# Minibinder variants against a TorD family chaperone

The target was a molecular chaperone of the TorD family from Gammaproteobacteria.

Target sequence: MVAIFPLSNIDVISLFEGREVMHAPPWGSVYLDKEEVIFGDSTLRYRAFLVKQGITLDTGMREPEDQIGLILMAMSQLVENNKDIEEVKTLLREHLFPWCYRYFDLFEQHAESKSYQLLAQIARRWCQSLQQELDITAPKWPLYRYA

Starting binder: PRRVGRGREAAVVQRLLAILRLWRERLSKKRPGLSPEQRSIASRFDELVDVVDVVVDLAAREEDEEDDDD

Computed backbone of the complex, before any changes:
């Protein structure tokens, strides 16, 4: 049994209990769906993409797969499985880039640590550079979580 | 596990770091079979893991410097 990271040390229920105080929730559906909830319609579309690609994310618990770290894990599995680069582009264009920059803005704005502010800046540049390298134009969908 | 005293943000960052470390380990074993484009993506992930490691260590040092080692 393999979990993506030790969920017993980071209780998913604890994250849900505090989600109304999170300024930067790390789940795509909070930004992409008008209900601003986990497990929204965008999460279901992402699951369908993962099933189509044969991707399994080994967690230890039920959790939204559109968590930013889990999206990066899915990307690594596409690379590991030698999937066509177009599938990597689809994952990024449709399931990460439409919302991640808003997430980085909120994370940076509300981080109390200078180190975490720097992390948000680095993550933004990393995503921008990857997006430029792969020549991805992401759709400009309405976002429902604001800066 | 080491605590970063930044509430929910720290928990998210620790989760991200754990995921990135697993990814680096798995992908390093698959490198010989990757295309040039895939190798570029893998190198970008290696760089991200290194930077996140450094930032987490810096955040922990900031906390230690503000408080005597609790």
């Amino acid at each position: 049994m393999v979990a993506i990271f030790p969920l017993s040390n980071i209780d998913v229920i604890s994250l849900f209990e505090g989600r109304e105080v999170m300024h930067a929730p790390p789940w795509g559906s909070v930004y992409l769906d008008k209900e601003e909830v986990i497990f929204g319609d965008s999460t279901l579309r992402y699951r369908a993409f993962l099933v189509k690609q044969g991707i399994t994310l080994d967690t230890g618990m039920r959790e939204p797969e559109d968590q930013i770290g889990l999206i990066l894990m899915a990307m690594s599995q596409l690379v590991e499985n030698n999937k066509d680069i177009e599938e990597v582009k689809t994952l990024l264009r449709e399931h990460l880039f439409p919302w991640c920059y808003r997430y980085f803005d909120l994370f940076e704005q509300h981080a109390e640590s200078k180190s975490y502010q720097l992390l948000a800046q680095i993550a933004r540049r990393w995503c921008q550079s990857l997006q430029q390298e792969l020549d991805i134009t992401a759709p400009k969908w309405p976002l429902y979580r604001y800066a | 596990p080491r605590r970063v005293g930044r509430g929910r943000e720290a928990a998210v960052v620790q989760r991200l770091l754990a995921i990135l470390r697993l990814w680096r380990e798995r992908l390093s074993k698959k490198r010989p079979g990757l295309s040039p484009e895939q190798r570029s993506i893998a190198s970008r992930f290696d760089e991200l893991v290194d930077v996140v490691d450094v930032v987490v260590d810096l955040a922990a040092r900031e906390e230690d410097e503000e408080d005597d080692d609790d």

Every structure and binding outcome described here was predicted by computation, and none was measured.

## 1. E9Q+V51I

With E9Q+V51I, predicted binding got better, and this variant became the running best. In the binder's first helix, Q9 kept the glutamate's contacts with target F107 and A111, reached Y116 and hydrogen-bonded to the backbone of E112. A neutral amide plausibly suited this acidic neighbour better. In the second helix, I51 met target I122 just as valine had, though its contribution was not tested separately.

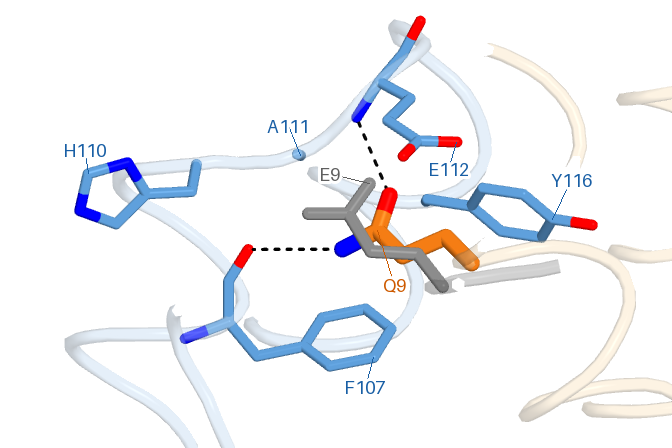
E9Q beside target F107, A111, E112 and Y116, with the old side chain gray, the new one orange and target residues blue. Only one of the repeated predictions is pictured each time, with dashes for its possible hydrogen bonds; only those that persist from model to model count as bonds in the text.

## 2. R15M+R26Y+L27F

The binder with R15M+R26Y+L27F was a weaker predicted hit than the running best and was dropped. All three replacements lay in the first helix. M15 gave up a salt bridge to target E63 and touched I10 and Q67 instead. Y26, like the arginine in this comparison, found no stable partner, while F27 shifted from target S76 to Q77 and stayed against E80. The lost charge pair or the bulkier rings could have been responsible.

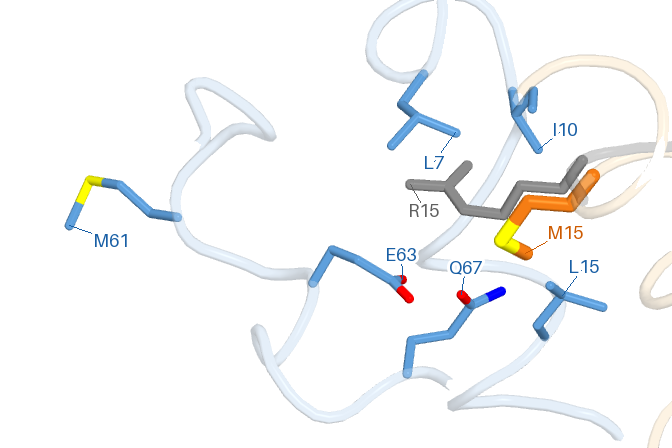
R15M among target I10, M61, E63 and Q67.

## 3. R2K+R8E+V12Q+Q38N

Introduced together, R2K+R8E+V12Q+Q38N improved the predicted affinity and were carried forward. V12 had lacked a consistent contact in the running best, whereas Q12 lay against target P26 and hydrogen-bonded to Y103 and the A24 backbone. That made it the likeliest contributor, though an unproven one. E8 traded a salt bridge with target E20 for contact with M22, despite the like charge of E112 nearby. N38 preserved the glutamine's contacts with target V79, N82 and K83, and position 2 stayed free.

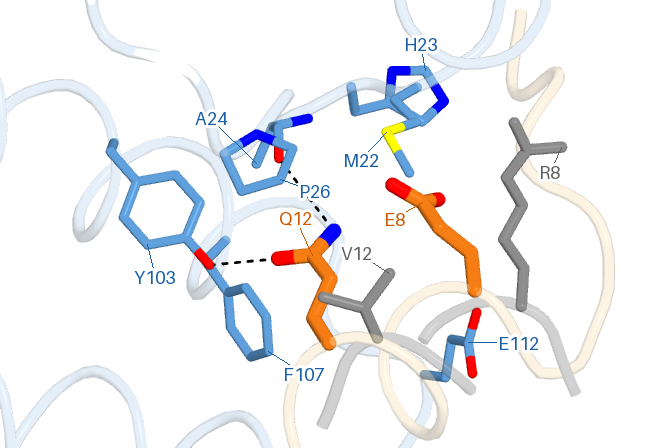
R8E and V12Q near target M22, A24, P26, Y103 and E112.

## 4. G5R+I41L

G5R+I41L yielded a modelled binder equivalent to the running best and was not kept. R5, in the opening loop, only grazed target V21 and E112. In the second helix, L41 retained the isoleucine's contact with target V79 and added I85 and V88. This hydrophobic patch apparently accepted either isomer.

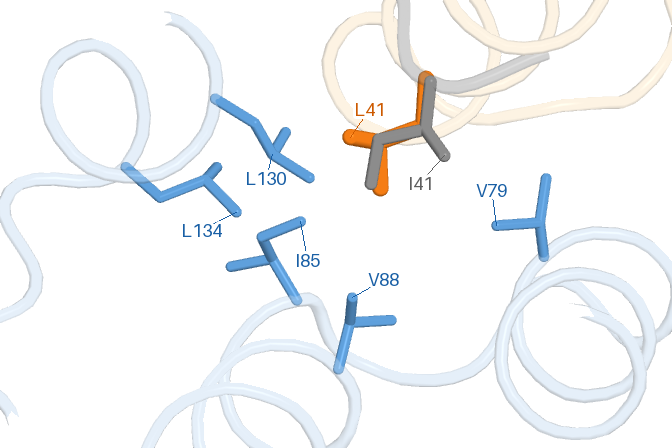
I41L facing target V79, I85 and V88.

## 5. R6Y+E37A+S40R

On this prediction, R6Y+E37A+S40R made binding no different, so the running best stood. Y6 lost the arginine's faint touch on target E112. At the start of the second helix, A37 still met target I85, suggesting that the carboxylate was dispensable. R40 turned a hydrogen bond with target E133 into a salt bridge, but binder R44 no longer rested against that glutamate, which may have offset any gain.

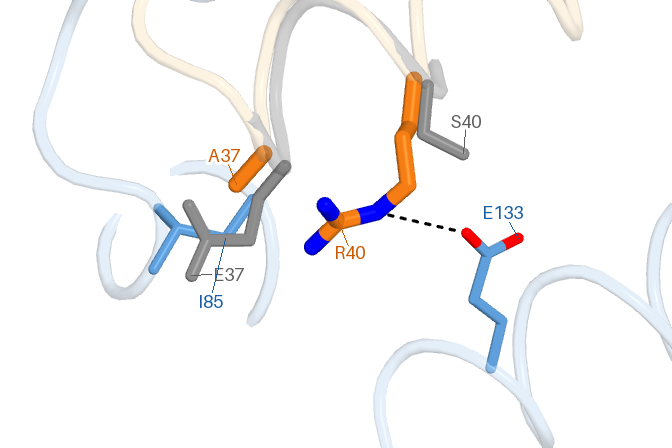
E37A and S40R with target I85 and E133.

## 6. G5E+R15Q

The G5E+R15Q change was neutral for predicted binding and was set aside. E5 held no contact. Q15 lost the salt bridge to target E63, but hydrogen-bonded to the F5 backbone and lay along F5, P6 and L7. The bridge therefore looked replaceable, which weakened it as an explanation for variant 2.

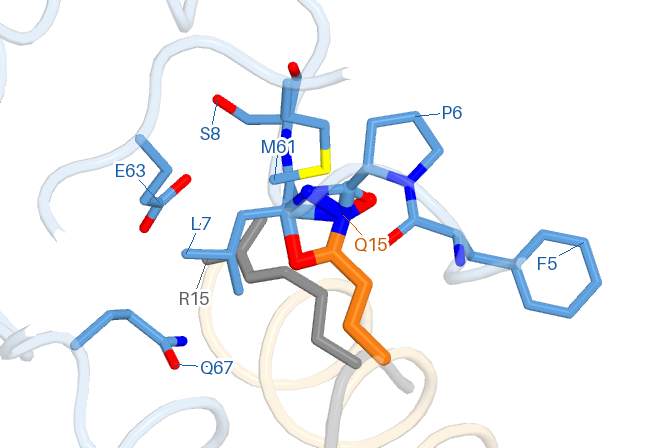
R15Q near target F5, P6, L7 and E63.

## 7. Q9F+L58I+A59M

When it came to Q9F+L58I+A59M, predicted binding got worse, and the variant was discarded. F9 still lay against target F107, A111 and Y116, but its ring could not make the glutamine's hydrogen bonds to the F107 and E112 backbone. Late in the second helix, M59 spread onto target L119 while losing a backbone hydrogen bond to S115, which I58 merely brushed, as leucine had. The added hydrophobic bulk probably failed to repay the lost polar bonds.

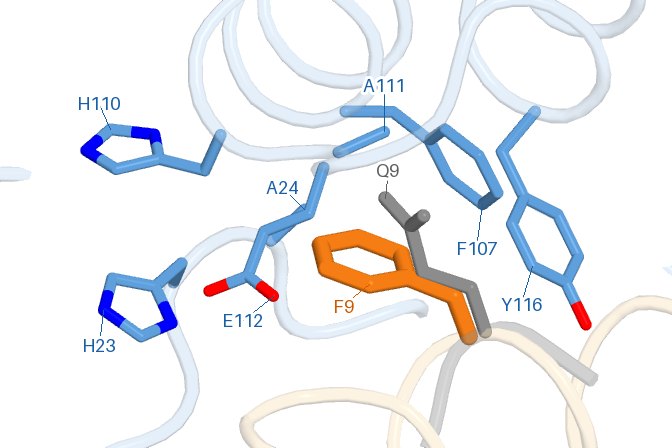
Q9F against target F107, H110, A111, E112 and Y116.

## 8. R44K+F45K+V52A

The binder with R44K+F45K+V52A was a far weaker predicted hit than the running best and went no further. Midway along the second helix, K44 kept most of the arginine's interactions, including the salt bridge to target E133. F45 had nestled against target L72, M75 and S76, whereas K45 only skimmed S76 and W126. A charged group at this largely nonpolar site seemed the main cost, although A52 also lost a marginal contact with target L119.

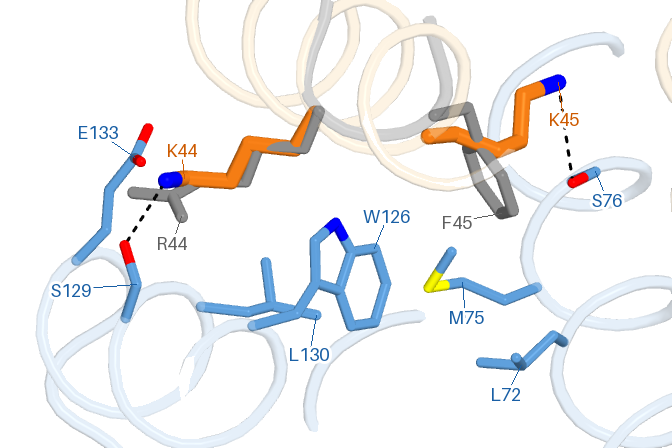
R44K and F45K beside target L72, M75, S76, W126 and E133.

## 9. L34K+R44K+F45M

Introduced into the binder, L34K+R44K+F45M conserved the predicted affinity, leaving the running best unchanged. K44 again bonded to target S129 and E133, and M45 covered L72, M75 and W126. Lysine was thus tolerated at 44, pointing further to F45K as the trouble in variant 8, while methionine appeared an adequate hydrophobic stand-in at 45. In the loop between the helices, K34 lost the leucine's contact with target V79 without evident cost.

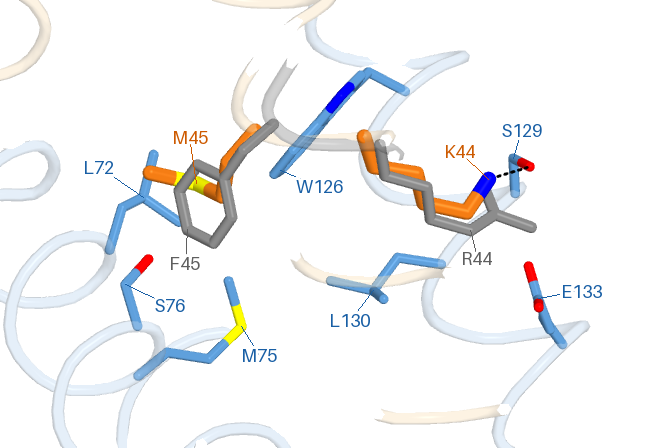
R44K and F45M beside target L72, M75, W126, S129 and E133.

## 10. V4E+L22E+V55A

V4E+L22E+V55A yielded a tighter predicted binder and became the running best. Neither new glutamate held a contact with the target. In the second helix, A55 kept target L119 but gave up the valine's contacts with S115 and Y116. Elsewhere, binder L27 gained target S76 and binder I41 gained V88. The smaller side chain may have let the helices settle differently, but the contacts did not clearly explain the gain.

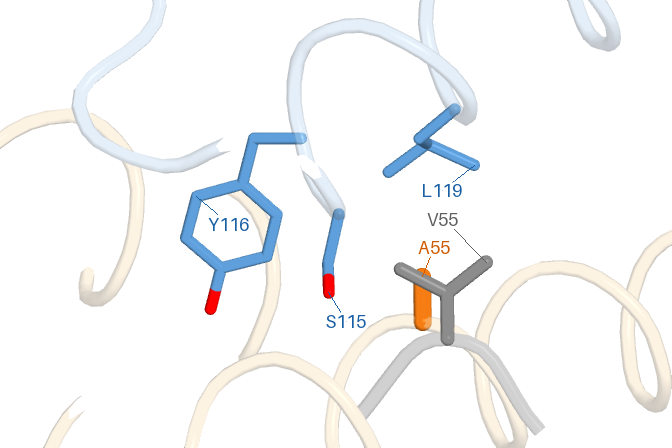
V55A opposite target S115, Y116 and L119.

## 11. L20Q+R26W

On this prediction, L20Q+R26W made binding much weaker, and the pair was rejected. R26 had lain against target E80 and formed a salt bridge with it. W26 made only glancing contact with target M73, Q77 and E80, and binder K30 also came away from E80. Q20 lost the leucine's light touch on target L72. Either the missing charge pair or a polar residue disturbing the binder's own packing could have mattered.

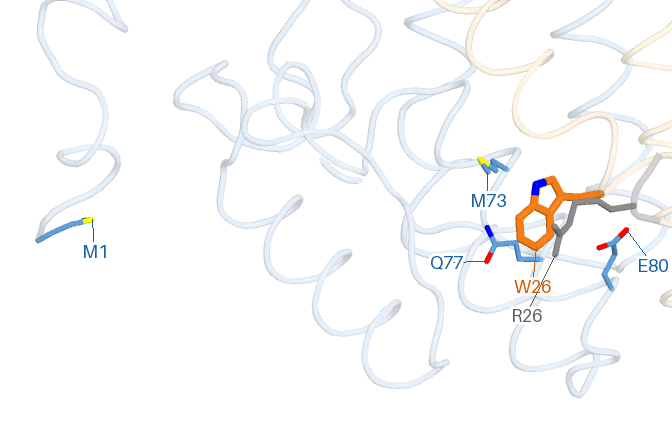
R26W near target M73, Q77 and E80.

## 12. G7F+R15F+G33S

The G7F+R15F+G33S change was neutral for predicted binding and was not adopted. F7 lost the glycine's backbone hydrogen bond to target E112, and binder E8 and Q9 shed backbone bonds in the same region. F15 exchanged the salt bridge with target E63 for contact with M61, Q67 and L70, possibly an even trade. At the end of the first helix, S33 kept the backbone bond to target N82.

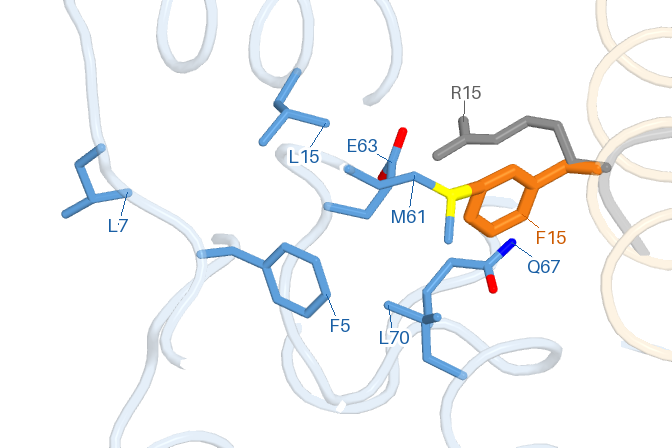
R15F among target M61, E63, Q67 and L70.

## 13. G7F+R15F+L58G

With G7F+R15F+L58G, predicted binding stayed where it was, as did the running best. F7 again lacked a partner, and F15 returned to target M61, Q67 and L70. G58 remained only loosely in touch with target S115, suggesting that the leucine side chain had added little.

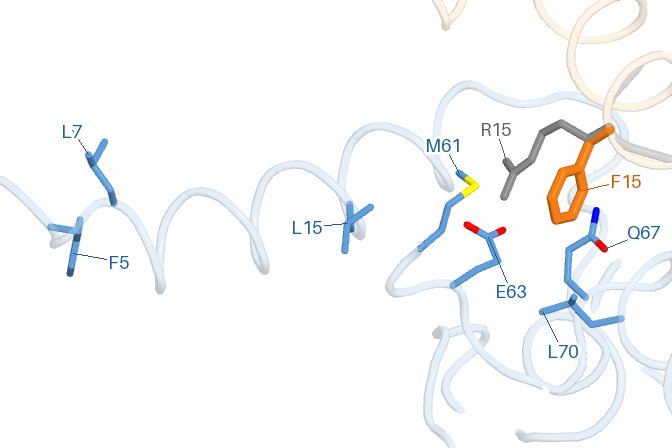
R15F alongside target M61, E63, Q67 and L70.

## 14. G5R+E37A+A60Q

The binder with G5R+E37A+A60Q was a comparable predicted hit to the running best and was not retained. R5 just reached target E112, A37 again preserved the contact with I85, and position 60 stayed clear of the target. These side chains appeared peripheral to the interface.

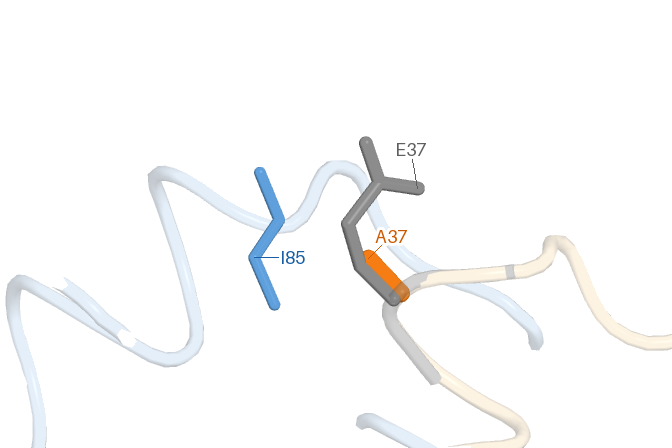
E37A next to target I85.

## 15. E8D+R44S+A59G

Introduced into the binder, E8D+R44S+A59G severely compromised the predicted affinity and were abandoned. R44 had stretched across target W126, S129, L130 and E133, hydrogen-bonding to S129 and pairing with E133. S44 kept only the backbone bond to W126. Since lysine had been tolerated, losing a long, positive side chain was the likeliest cause. However, D8 also lost a backbone bond to target E112 while sitting near its charge, and G59 lost its hold on S115 and Y116.

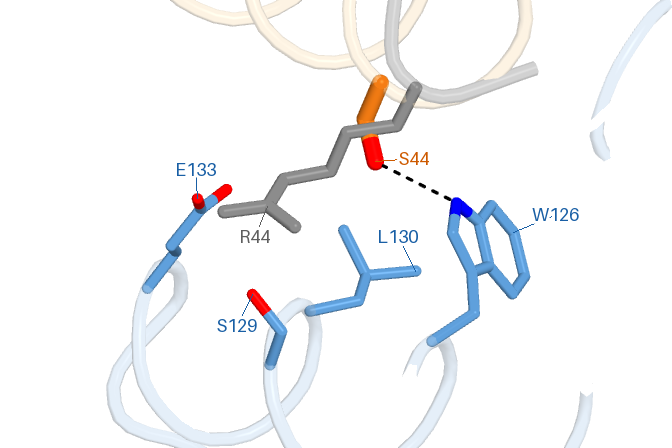
R44S facing target W126, S129, L130 and E133.

## 16. G7F+L58G

G7F+L58G yielded a modelled binder equivalent to the running best, which stayed in place. F7 once more lost the backbone bond to target E112, while G58 gained one to S115. This was variant 13 without R15F, so the matching outcomes suggested that arginine and phenylalanine served about equally at 15.

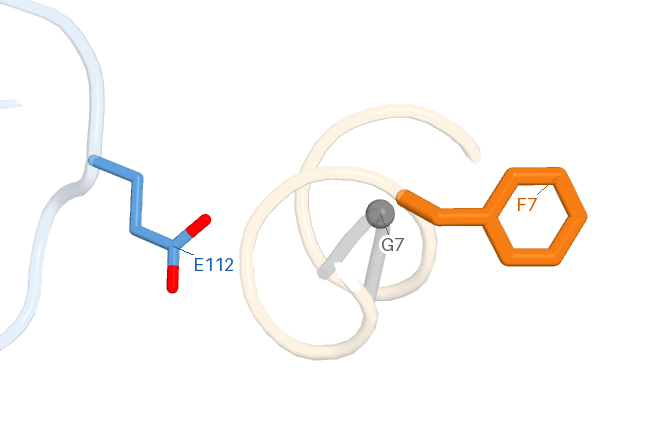
G7F near target E112.

## 17. E8D+A10V+I19H+S40V

On this prediction, E8D+A10V+I19H+S40V made binding weaker, and the set was not kept. In the first helix, I19 had fitted against target G69 and M73. The more polar H19 held neither, and binder W23 lost target Q77 and E80. D8 let go of target M22, V10 still met Y116, and V40 touched E133 without the serine's hydrogen bond. I19H was a plausible cause, but E8D had now appeared in two weaker variants.

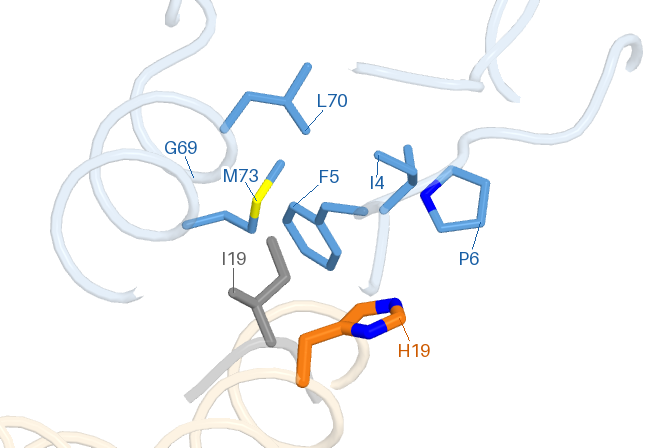
I19H opposite target G69, L70 and M73.

## What this target wants

The best design was variant 10, which carried R2K+V4E+R8E+E9Q+V12Q+L22E+Q38N+V51I+V55A. It was predicted to bind far better than the starting design, with a confidently modelled interface.

Final binder: PKREGRGEQAAQVQRLLAILREWRERLSKKRPGLSPENRSIASRFDELVDIVDVAVDLAAREEDEEDDDD

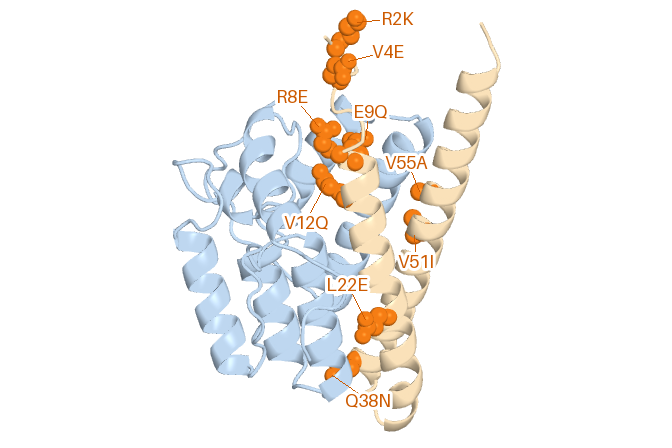
The final complex, with the target pale blue, the binder pale orange and side chains that differ from the start shown as orange spheres.

The predictions favored two helices with hydrophobic contacts flanked by polar anchors, though every replacement was tested in combination. On the first helix, they favored glutamine at 9 for the backbone of target F107 to E112, and at 12 for target Y103. They also favored nonpolar I19 against target G69 and M73, and R26 paired with target E80. Binder W23 and L27 covered the same target helix.

On the second helix, the models favored isoleucine or leucine at 41 for target V79, arginine or lysine at 44 for W126 and E133, and phenylalanine or methionine at 45 for M75. Alanine suited binder positions 55 and 59, opposite target L119 and Y116. Binder N38 bonded to target N82, and binder L48 and I51 met target W126 and I122.

Binder positions 5, 7, 15, 37 and 58 tolerated change. The predictions argued most strongly against a charge at 45, a short side chain at 44, and L20Q+R26W. More tentatively, they disfavored aromatic residues at 9 or 26, histidine at 19, aspartate at 8, and methionine or glycine at 59.